The target is an FHA domain protein from Bacteriovoracales.

Target sequence: MIHIKVLKTNDLLSLGEYHFNLPRVYIGRSIHNNLIIEDDSIEKEIGVLKSISHYLVFETRNSYKVNSKAVEGIVRLEKGDILECKGLQIQILEFQKSEESDFQDYYKYLEKIKVDDPAKFEFIQSLEEHYITLTGKYDDDFLEK

Starting minibinder sequence: SGMRLLLKKVKEAYIAMKRLLNFPEPDPRLIAAIKEIVQEIFDIVDNMEPESEEEKFKMKKAREMGELVLNFVEGLQ

In silico complex, binder last:
């Protein structure tokens, strides 16, 4: 479980608080990310927040800052920390240990929605089906001709 | 082309909906933006002439997606 707040971004509609019930939050321009930032100046995936045991870390190939200080390698993030990467500022609100693989956690997430809110589950499935039908696949580059 | 613009708006609606689904509470600002994007989808479909059966089918599917999204977000208010 990872809760964050997007404080600053070039994609103003992405501002706000996010509650991810996942051990990993993938971040980037691609629709395959959990946190999608529609900003042509960033990569398809700029990094991933991982909840590992008692730690939260940010894994990236990019330079990044924590609380305005440049970081080399991987550091432990704490509640209240502000992560800055590629012009994006994210505050860590809360996180909890995750012990399961992404695949197992994703299935549990969907099964939980199907039980708790069947209407939301049906909407998600229909939304995905329409998007695939219109675009031919989950490829972000379908508009490039 | 009209189809290119239509699919661009479809992508915008999709991304905005994926964000909304991860918010702890429905964000009225995001809902208003989603409704505006859906209205743009309807406007494009209403003023566009299909150049093929494929385009005609996609125009129908884009309208269906817009209606699906609009119905969902109005249920949150």
């Amino acid at each position: 479980m990872i809760h964050i707040k997007v404080l600053k971004t070039n994609d103003l509609l992405s501002l706000g608080e996010y509650h991810f019930n996942l051990p990993r939050v993938y971040i980037g321009r691609s629709i395959h990310n959990n946190l999608i930032i529609e900003d042509d100046s960033i990569e398809k995936e700029i990094g991933v927040l991982k909840s590992i045991s008692h730690y939260l870390v940010f894994e990236t190939r990019n330079s990044y800052k924590v609380n305005s200080k440049a970081v080399e390698g991987i550091v432990r993030l704490e509640k209240g920390d502000i992560l800055e990467c590629k012009g994006l500022q994210i505050q860590i609100l809360e996180f909890q240990k995750s012990e399961e693989s992404d695949f197992q956690d994703y299935y549990k997430y969907l099964e939980k929605i199907k039980v708790d809110d069947p209407a939301k589950f049906e909407f998600i499935q229909s939304l995905e089906e329409h998007y695939i039908t219109l675009t031919g696949k989950y490829d972000d580059d379908f508009l490039e001709k | 082309s009209g189809m290119r613009l239509l699919l661009k708006k479809v992508k915008e609606a999709y991304i905005a909906m994926k964000r909304l689904l991860n918010f702890p509470e429905p964000d009225p600002r995001l809902i208003a933006a989603i409704k505006e994007i859906v209205q743009e989808i309807f406007d494009i479909v209403d003023n566009m002439e299909p150049e093929s059966e494929e385009e005609k089918f996609k125009m129908k599917k884009a309208r269906e997606m817009g209606e699906l999204v609009l119905n969902f977000v109005e249920g949150l208010q």

All structures and effects described here are computed predictions, and no binding has been measured.

## Round 1: Y14I and N22L

Under Y14I and N22L, both in binder helix 1, the predicted affinity moves sharply downward. In the starting design, binder Y14 lies against target I31, L127, E128 and Y131 and hydrogen-bonds to E128, while binder N22 pairs its backbone with that of target H19 and touches F20. The variant cannot be placed reliably on the target. Isoleucine lacks the ring and hydroxyl of tyrosine, a plausible cost, but the two mutations are not separated. The starting design remains the baseline.

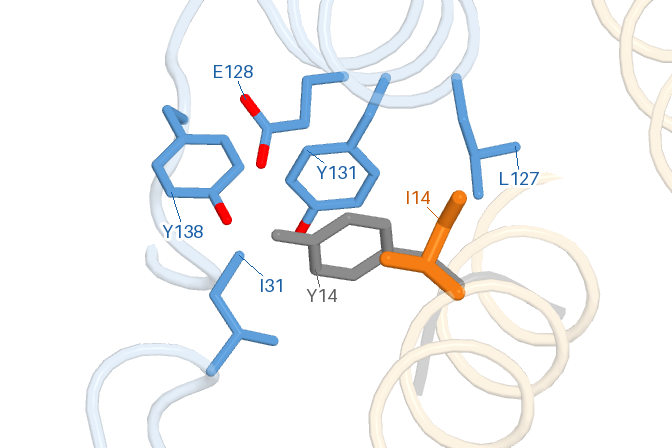
Y14I is shown with the old side chain in gray, the new one in orange, and target I31, L127, E128 and Y131 in blue. Each close-up shows one of several predicted models, with close polar atoms joined by dashes; the text follows the consensus of the predictions, so the two can differ.

## Round 2: R19K and L68V

The variant with R19K in helix 1 and L68V in helix 3 is predicted to bind more strongly than the baseline. Binder K19 keeps the salt bridge to target D11 and adds one to E38, while giving up contact with Y18 and a hydrogen bond to the I36 backbone. Binder V68 stays on target F123 but no longer reaches S126. Elsewhere, binder K11 and K18 form salt bridges with target D139 and E128, respectively. Better charge pairing may explain the gain, although neither mutation can be credited alone. Both are carried forward.

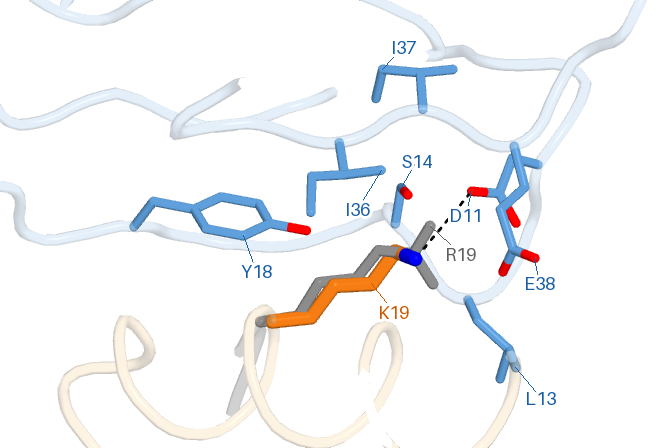
R19K is shown with target D11, L13, S14, Y18, I36 and E38.

## Round 3: F72M

According to the prediction, F72M in helix 3 makes the binder worse at holding the target. Either side chain touches target F123, but a flexible methionine probably fits that ring less well than another aromatic ring does. Contacts also change around binder K11, which loses target Y131 and D139. The baseline keeps F72.

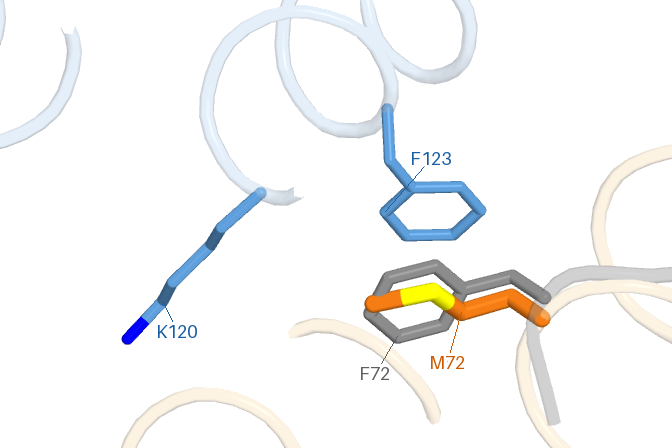
F72M is shown beside target K120 and F123.

## Round 4: I15V and L21V

In the variant with I15V and L21V, the modelled bond with the target is much weaker than in the baseline. Both mutations shorten hydrophobic side chains in helix 1. Binder V15 retains target I36 and E38 but loses I31, and binder V21 retains target K120 but loses F123 and I124. Valine appears too short to cover these nonpolar surfaces, though the share of each mutation is unknown. Neither is kept.

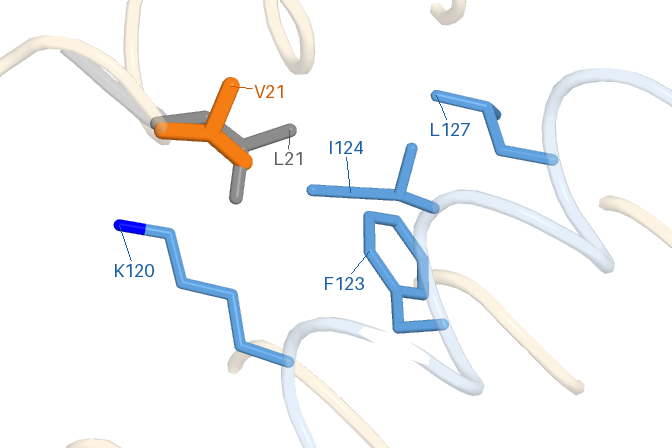
L21V is shown with target K120, F123, I124 and L127.

## Round 5: R29M and A33W

Under R29M and A33W, both in helix 2, the computed affinity falls steeply. Binder R29 donates hydrogen bonds to the backbone of target L12 and L15, which a methionine side chain cannot do, and M29 finds no lasting contact. Binder W33 touches target L13, just as alanine does, so its bulk brings no new partner. The salt bridge from binder K19 to target D11 also disappears. The lost polar contacts are a likely cause, but the tryptophan may contribute. The baseline is unchanged.

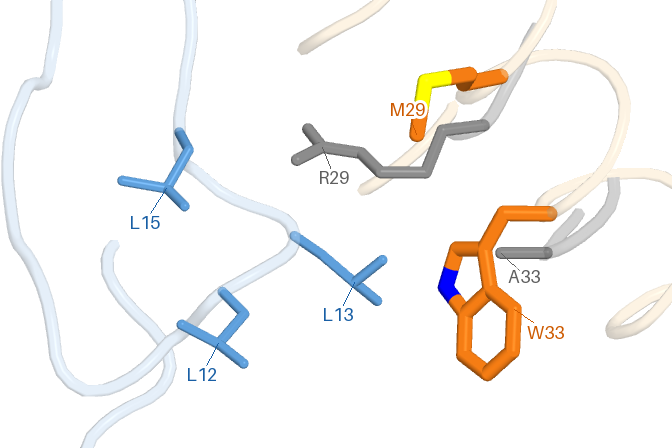
R29M and A33W are shown with target L12, L13 and L15.

## Round 6: K61R and F72S

It seems from the prediction that the variant with K61R and F72S binds far less strongly than the baseline. Both sites lie in helix 3. Binder R61 keeps target L134 and adds T133. Binder S72 still touches target F123, but nearby binder V69 no longer does. A small polar serine probably covers that ring poorly, in line with round 3, although a cost from K61R cannot be excluded. Both mutations are dropped.

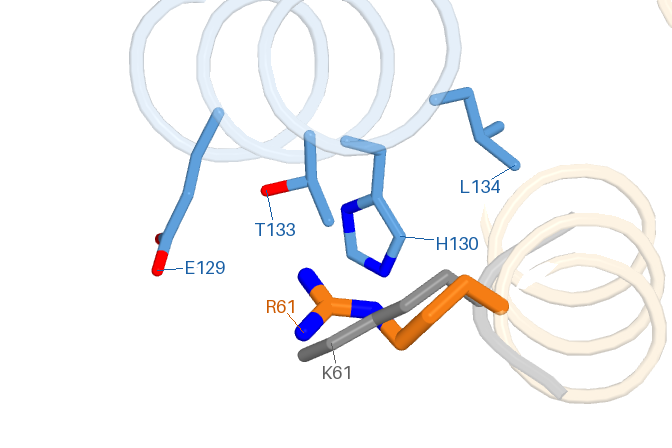
K61R is shown with target E129, H130, T133 and L134.

## Round 7: Y14R

Y14R in helix 1 is predicted to make the binder much worse at holding the target. Arginine forms a salt bridge with target E128 and touches I31 and Y131, but it loses the tyrosine's contact with L127. Binder K18 meanwhile loses its own salt bridge to target E128. The new charge pair thus replaces an existing one and apparently fails to make up for the aromatic ring at this partly hydrophobic site. The baseline keeps Y14.

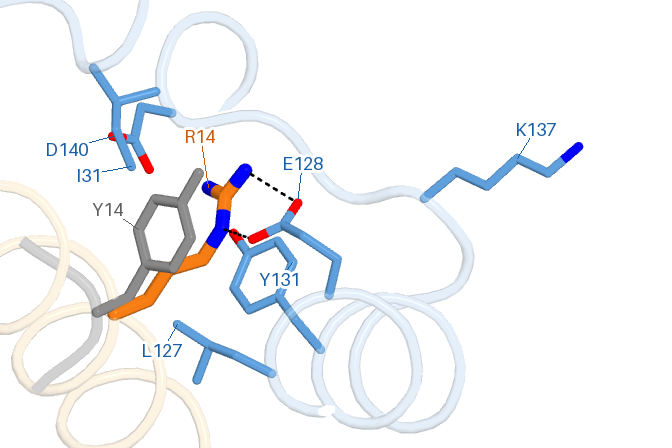
Y14R is shown among target I31, L127, E128 and Y131.

## Round 8: V68F

In the V68F variant, the bond with the target is expected to be weaker than in the baseline. Valine at this helix 3 position touches only target F123, whereas phenylalanine also reaches S126, L127 and H130. However, binder V69 loses target F123, and binder K18 loses its salt bridge to target E128. The larger side chain may disturb the surrounding fit by more than its added contacts are worth. The binder retains V68.

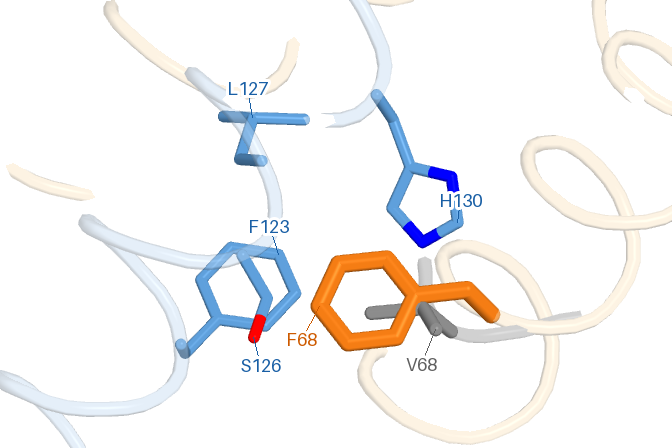
V68F is shown with target F123, S126, L127 and H130.

## Round 9: K19V and K61R

Under K19V in helix 1 and K61R in helix 3, the predicted affinity moves downward. Binder residue 19 loses its salt bridges to target D11 and E38, and the binder settles in a different position, with V19 against target F20 and L22. Binder R61 again adds target T133. Because no such shift accompanies K61R in round 6, removal of the charge at position 19 is the likelier cause. Neither mutation is carried forward.

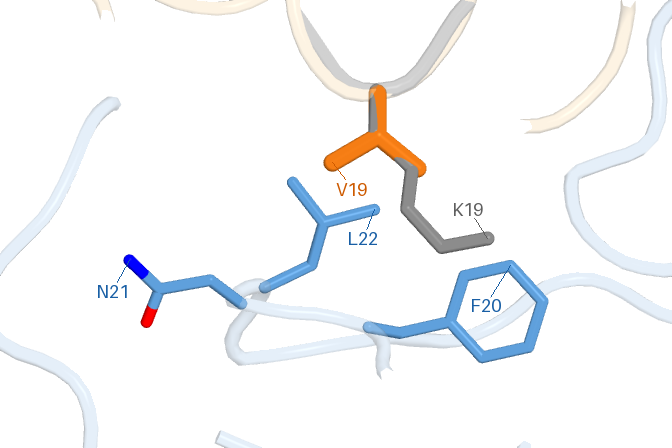
K19V is shown near target F20, N21 and L22, with the old binder superimposed on the new pose.

## Round 10: K11M and Y14L

The variant with K11M and Y14L is computed to bind far less strongly than the baseline. These helix 1 mutations remove the charge that pairs binder K11 with target D139 and the hydroxyl that links binder Y14 to target E128. Both original residues also rest against target Y131. No dependable arrangement of the complex emerges, so new contacts cannot be assessed, but hydrophobicity alone seems insufficient at this pair of sites. The baseline stands.

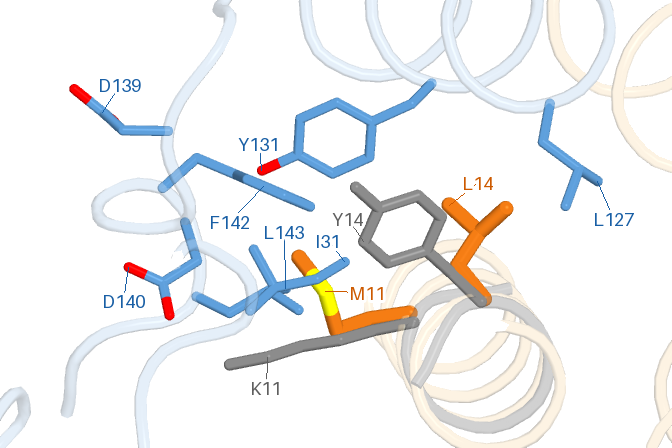
K11M and Y14L are shown with target L127, Y131, D139, D140 and F142.

## Round 11: R29L

According to the prediction, R29L in helix 2 leaves the binder worse at holding the target. The hydrogen bonds to the backbone of target L12 and L15 vanish, and leucine makes no stable contact in their place. Binder K19 also loses its salt bridge to target E38. This single mutation supports the inference that the arginine's reach and donor groups help secure helix 2. It is not kept.

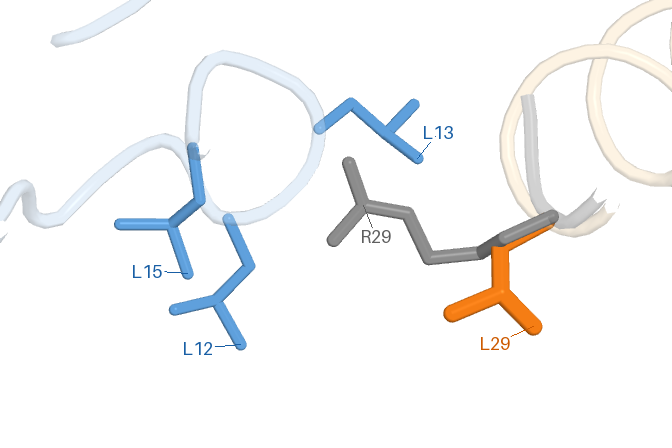
R29L is shown beside target L12, L13 and L15.

## Round 12: K11L

In the K11L variant, the modelled bond with the target is weaker than in the baseline. Leucine at this helix 1 site keeps target Y131 and adds D140, F142 and L143, but it cannot form the salt bridge to D139. Binder V10 also loses target Y131. Beside this acidic stretch of the target, a positive charge appears more useful than extra nonpolar contact. The baseline keeps K11.

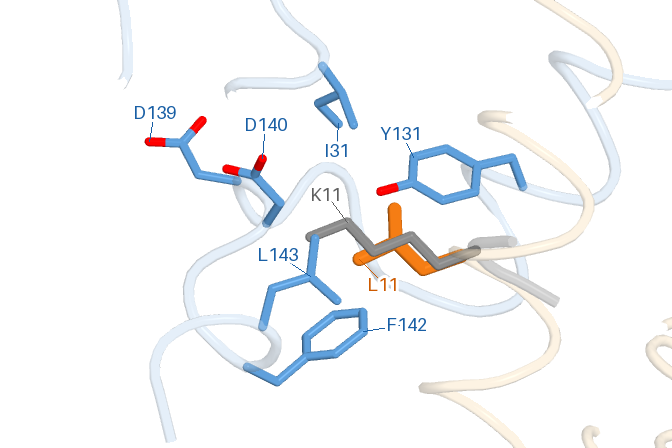
K11L is shown with target Y131, D139, D140, F142 and L143.

## Round 13: K18R

Under K18R in helix 1, the predicted affinity moves upward. Lysine forms a salt bridge with target E128, whereas arginine hydrogen-bonds to the backbone of target I31 and N33 and lies against I36. Its branched guanidinium group can engage several carbonyls at once, which probably suits this loop. Binder K11 exchanges its salt bridge to target D139 for a hydrogen bond to the D140 backbone, so that particular bridge appears dispensable. K18R joins the baseline.

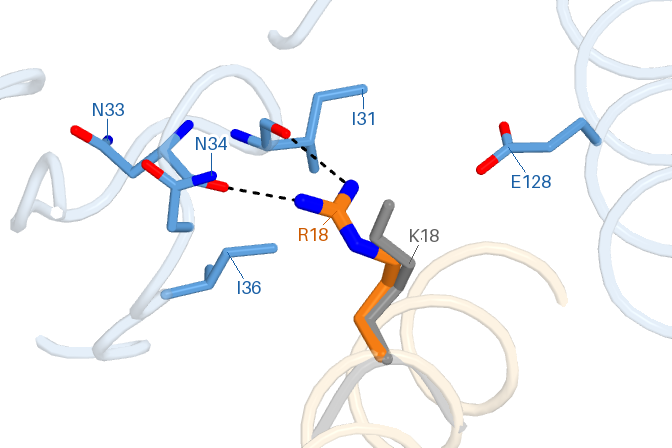
K18R is shown with target I31, N33, I36 and E128.

## Round 14: R18K and L30E

It seems from the prediction that the variant with R18K and L30E binds much less strongly than the baseline. The restored lysine in helix 1 keeps the hydrogen bond to target I31 but not the one to N33. In helix 2, binder L30 rests on target L13, while the charged E30 has no persistent partner. Binder R4, L7 and K8 also lose contacts in the region of target F142 and L143. The reversal undoes the gain of round 13, and the lost hydrophobic contact probably adds to the damage. Both mutations are discarded.

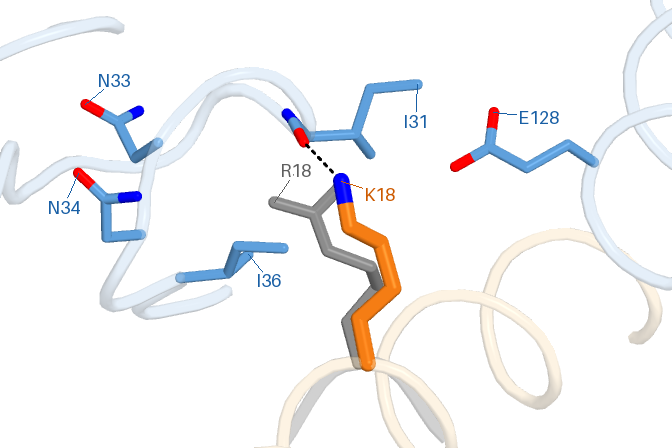
R18K is shown with target I31, N33, N34 and I36.

## Round 15: K11Y

K11Y in helix 1 is predicted to make the binder worse at holding the target. Tyrosine keeps target F142, hydrogen-bonds to D140 and touches I31, Y131 and L143. At the same time, binder K8 loses target L143 and binder Y14 loses target I31. The ring may simply take over its neighbors' contacts, and like leucine it removes the positive charge. The lysine stays.

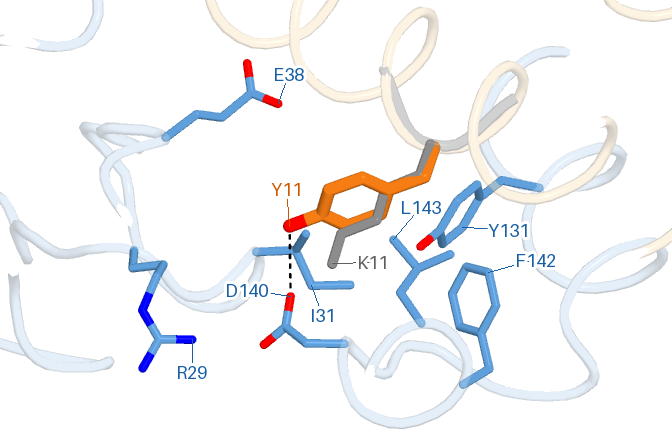
K11Y is shown among target I31, Y131, D140, F142 and L143.

## Round 16: R29L

In the R29L variant, now made with binder R18 present, the computed bond with the target is much weaker than in the baseline. Helix 2 again loses its hydrogen bonds to the backbone of target L12 and L15, and leucine supplies no replacement. No other contact changes, which points to those bonds as the cause. The contacts do not explain why the penalty is larger than in round 11. The binder retains R29.

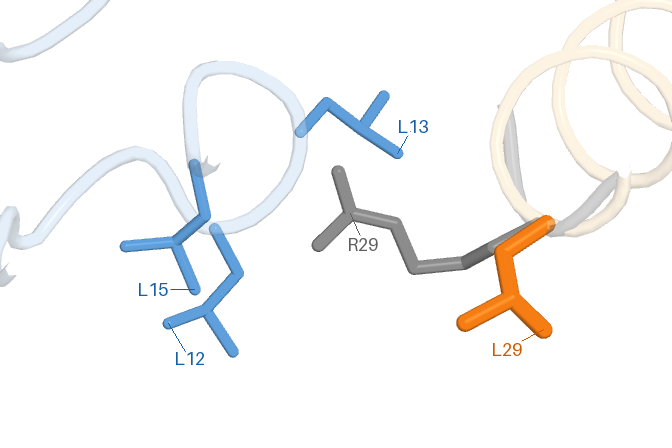
R29L is shown with target L12, L13 and L15.

## Round 17: F23K and F72Y

Under F23K and F72Y, the predicted affinity rises. In the loop after helix 1, binder K23 preserves the contact with target Y18 and adds a hydrogen bond to the L15 backbone. In helix 3, binder Y72 keeps an aromatic ring against target F123. The added hydrogen bond is a plausible source of the gain, but neither mutation is tested alone. Both enter the baseline.

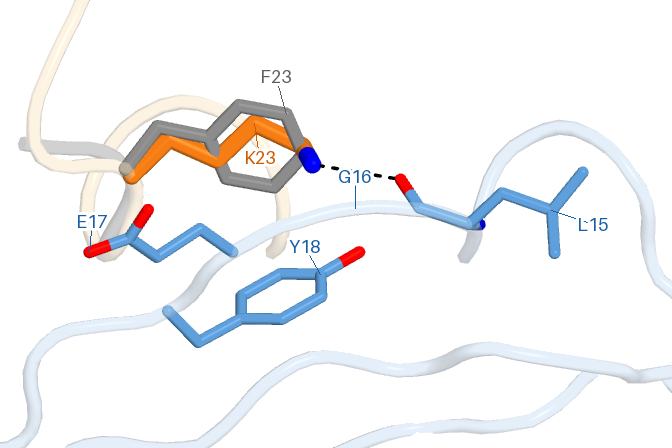
F23K is shown with target L15, G16, E17 and Y18.

## Round 18: Y14D and P24M

The variant with Y14D and P24M is expected to bind far less strongly than the baseline. In helix 1, binder D14 keeps target Y131 and hydrogen-bonds to Y138, but loses L127 and E128. In the loop, binder M24 adds target H3 and Y18 and a backbone hydrogen bond with E17. A short acidic side chain near target E128 is the likelier problem, given the other results at binder position 14, though removing the proline may also loosen the loop. Neither mutation is kept.

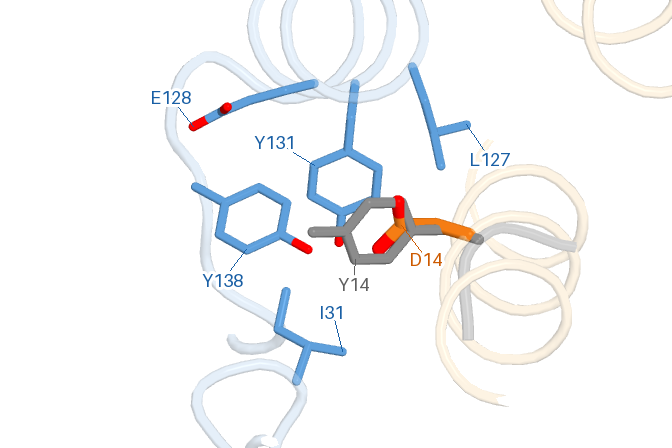
Y14D is shown with target L127, E128, Y131 and Y138.

## Round 19: K23Y and M65N

According to the prediction, K23Y and M65N together make the binder much worse at holding the target. In the loop, binder Y23 retains target Y18 and the hydrogen bond to the L15 backbone, and adds G16. In helix 3, binder N65 keeps target H130 but loses L134, and elsewhere binder V10 loses target Y131. With the loop contacts preserved, the shorter, polar asparagine is the more probable cause, although it is not isolated. The baseline is unchanged.

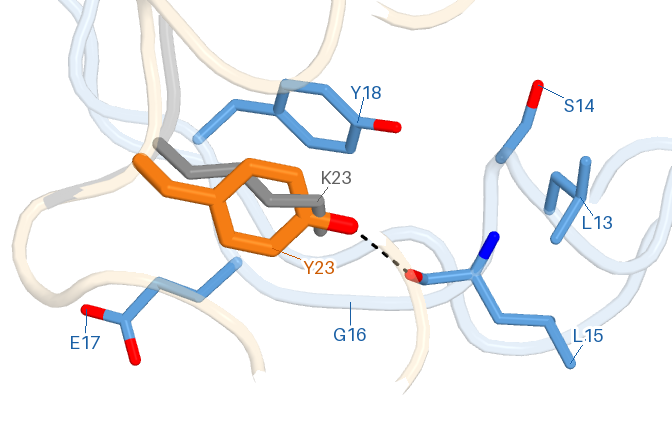
K23Y is shown with target L15, G16, E17 and Y18.

## Final design

The best design is that of round 17. It carries K18R, R19K, F23K, L68V and F72Y, and is predicted to bind far better than the starting design, with a confidently modelled interface.

Final sequence: SGMRLLLKKVKEAYIAMRKLLNKPEPDPRLIAAIKEIVQEIFDIVDNMEPESEEEKFKMKKAREMGEVVLNYVEGLQ

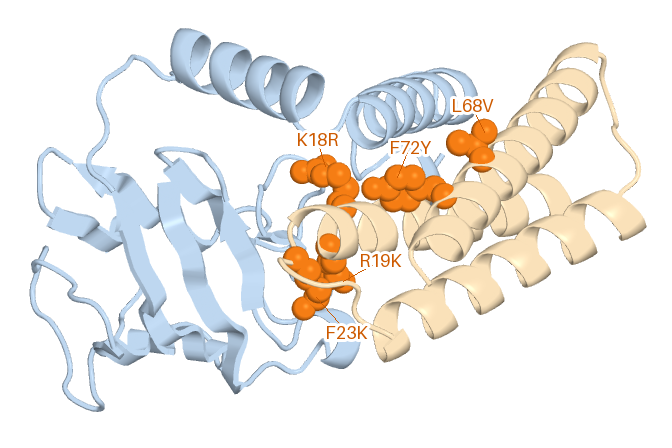
The whole final complex is shown with the target in pale blue, the binder in pale orange, and the side chains that differ from the start as orange spheres.

## What the predictions favor

Binder helix 1 carries much of the interface. The predictions favor tyrosine at position 14, with its ring against target L127 and Y131 and a hydrogen bond to E128. Around it they favor basic residues on the binder: lysine at 11 near target D140, arginine at 18 for the backbone of target I31 and N33, and lysine at 19 between target D11 and E38. Binder I15 and L21 supply hydrophobic reach to target I31 and to F123 and I124, respectively. The evidence for positions 15, 19 and 21 comes only from paired mutations.

In helix 2, the predictions favor binder R29 as a donor to the backbone around target L12. Paired mutations also suggest binder L30 against target L13 and binder K23 beside target L15 and Y18. In helix 3, target F123 is best served by an aromatic residue at binder position 72 and a compact one at 68, while binder M65 probably helps by covering target L134.

The predictions disfavor replacing binder Y14, removing the positive charge at 11, 19 or 29, enlarging 68 to phenylalanine, and, on the paired evidence, shortening 15 and 21 or making 30, 65 or 72 small and polar or charged. Extra contacts alone are a poor guide, since K11L, K11Y and V68F all touch more of the target yet lower the predicted affinity.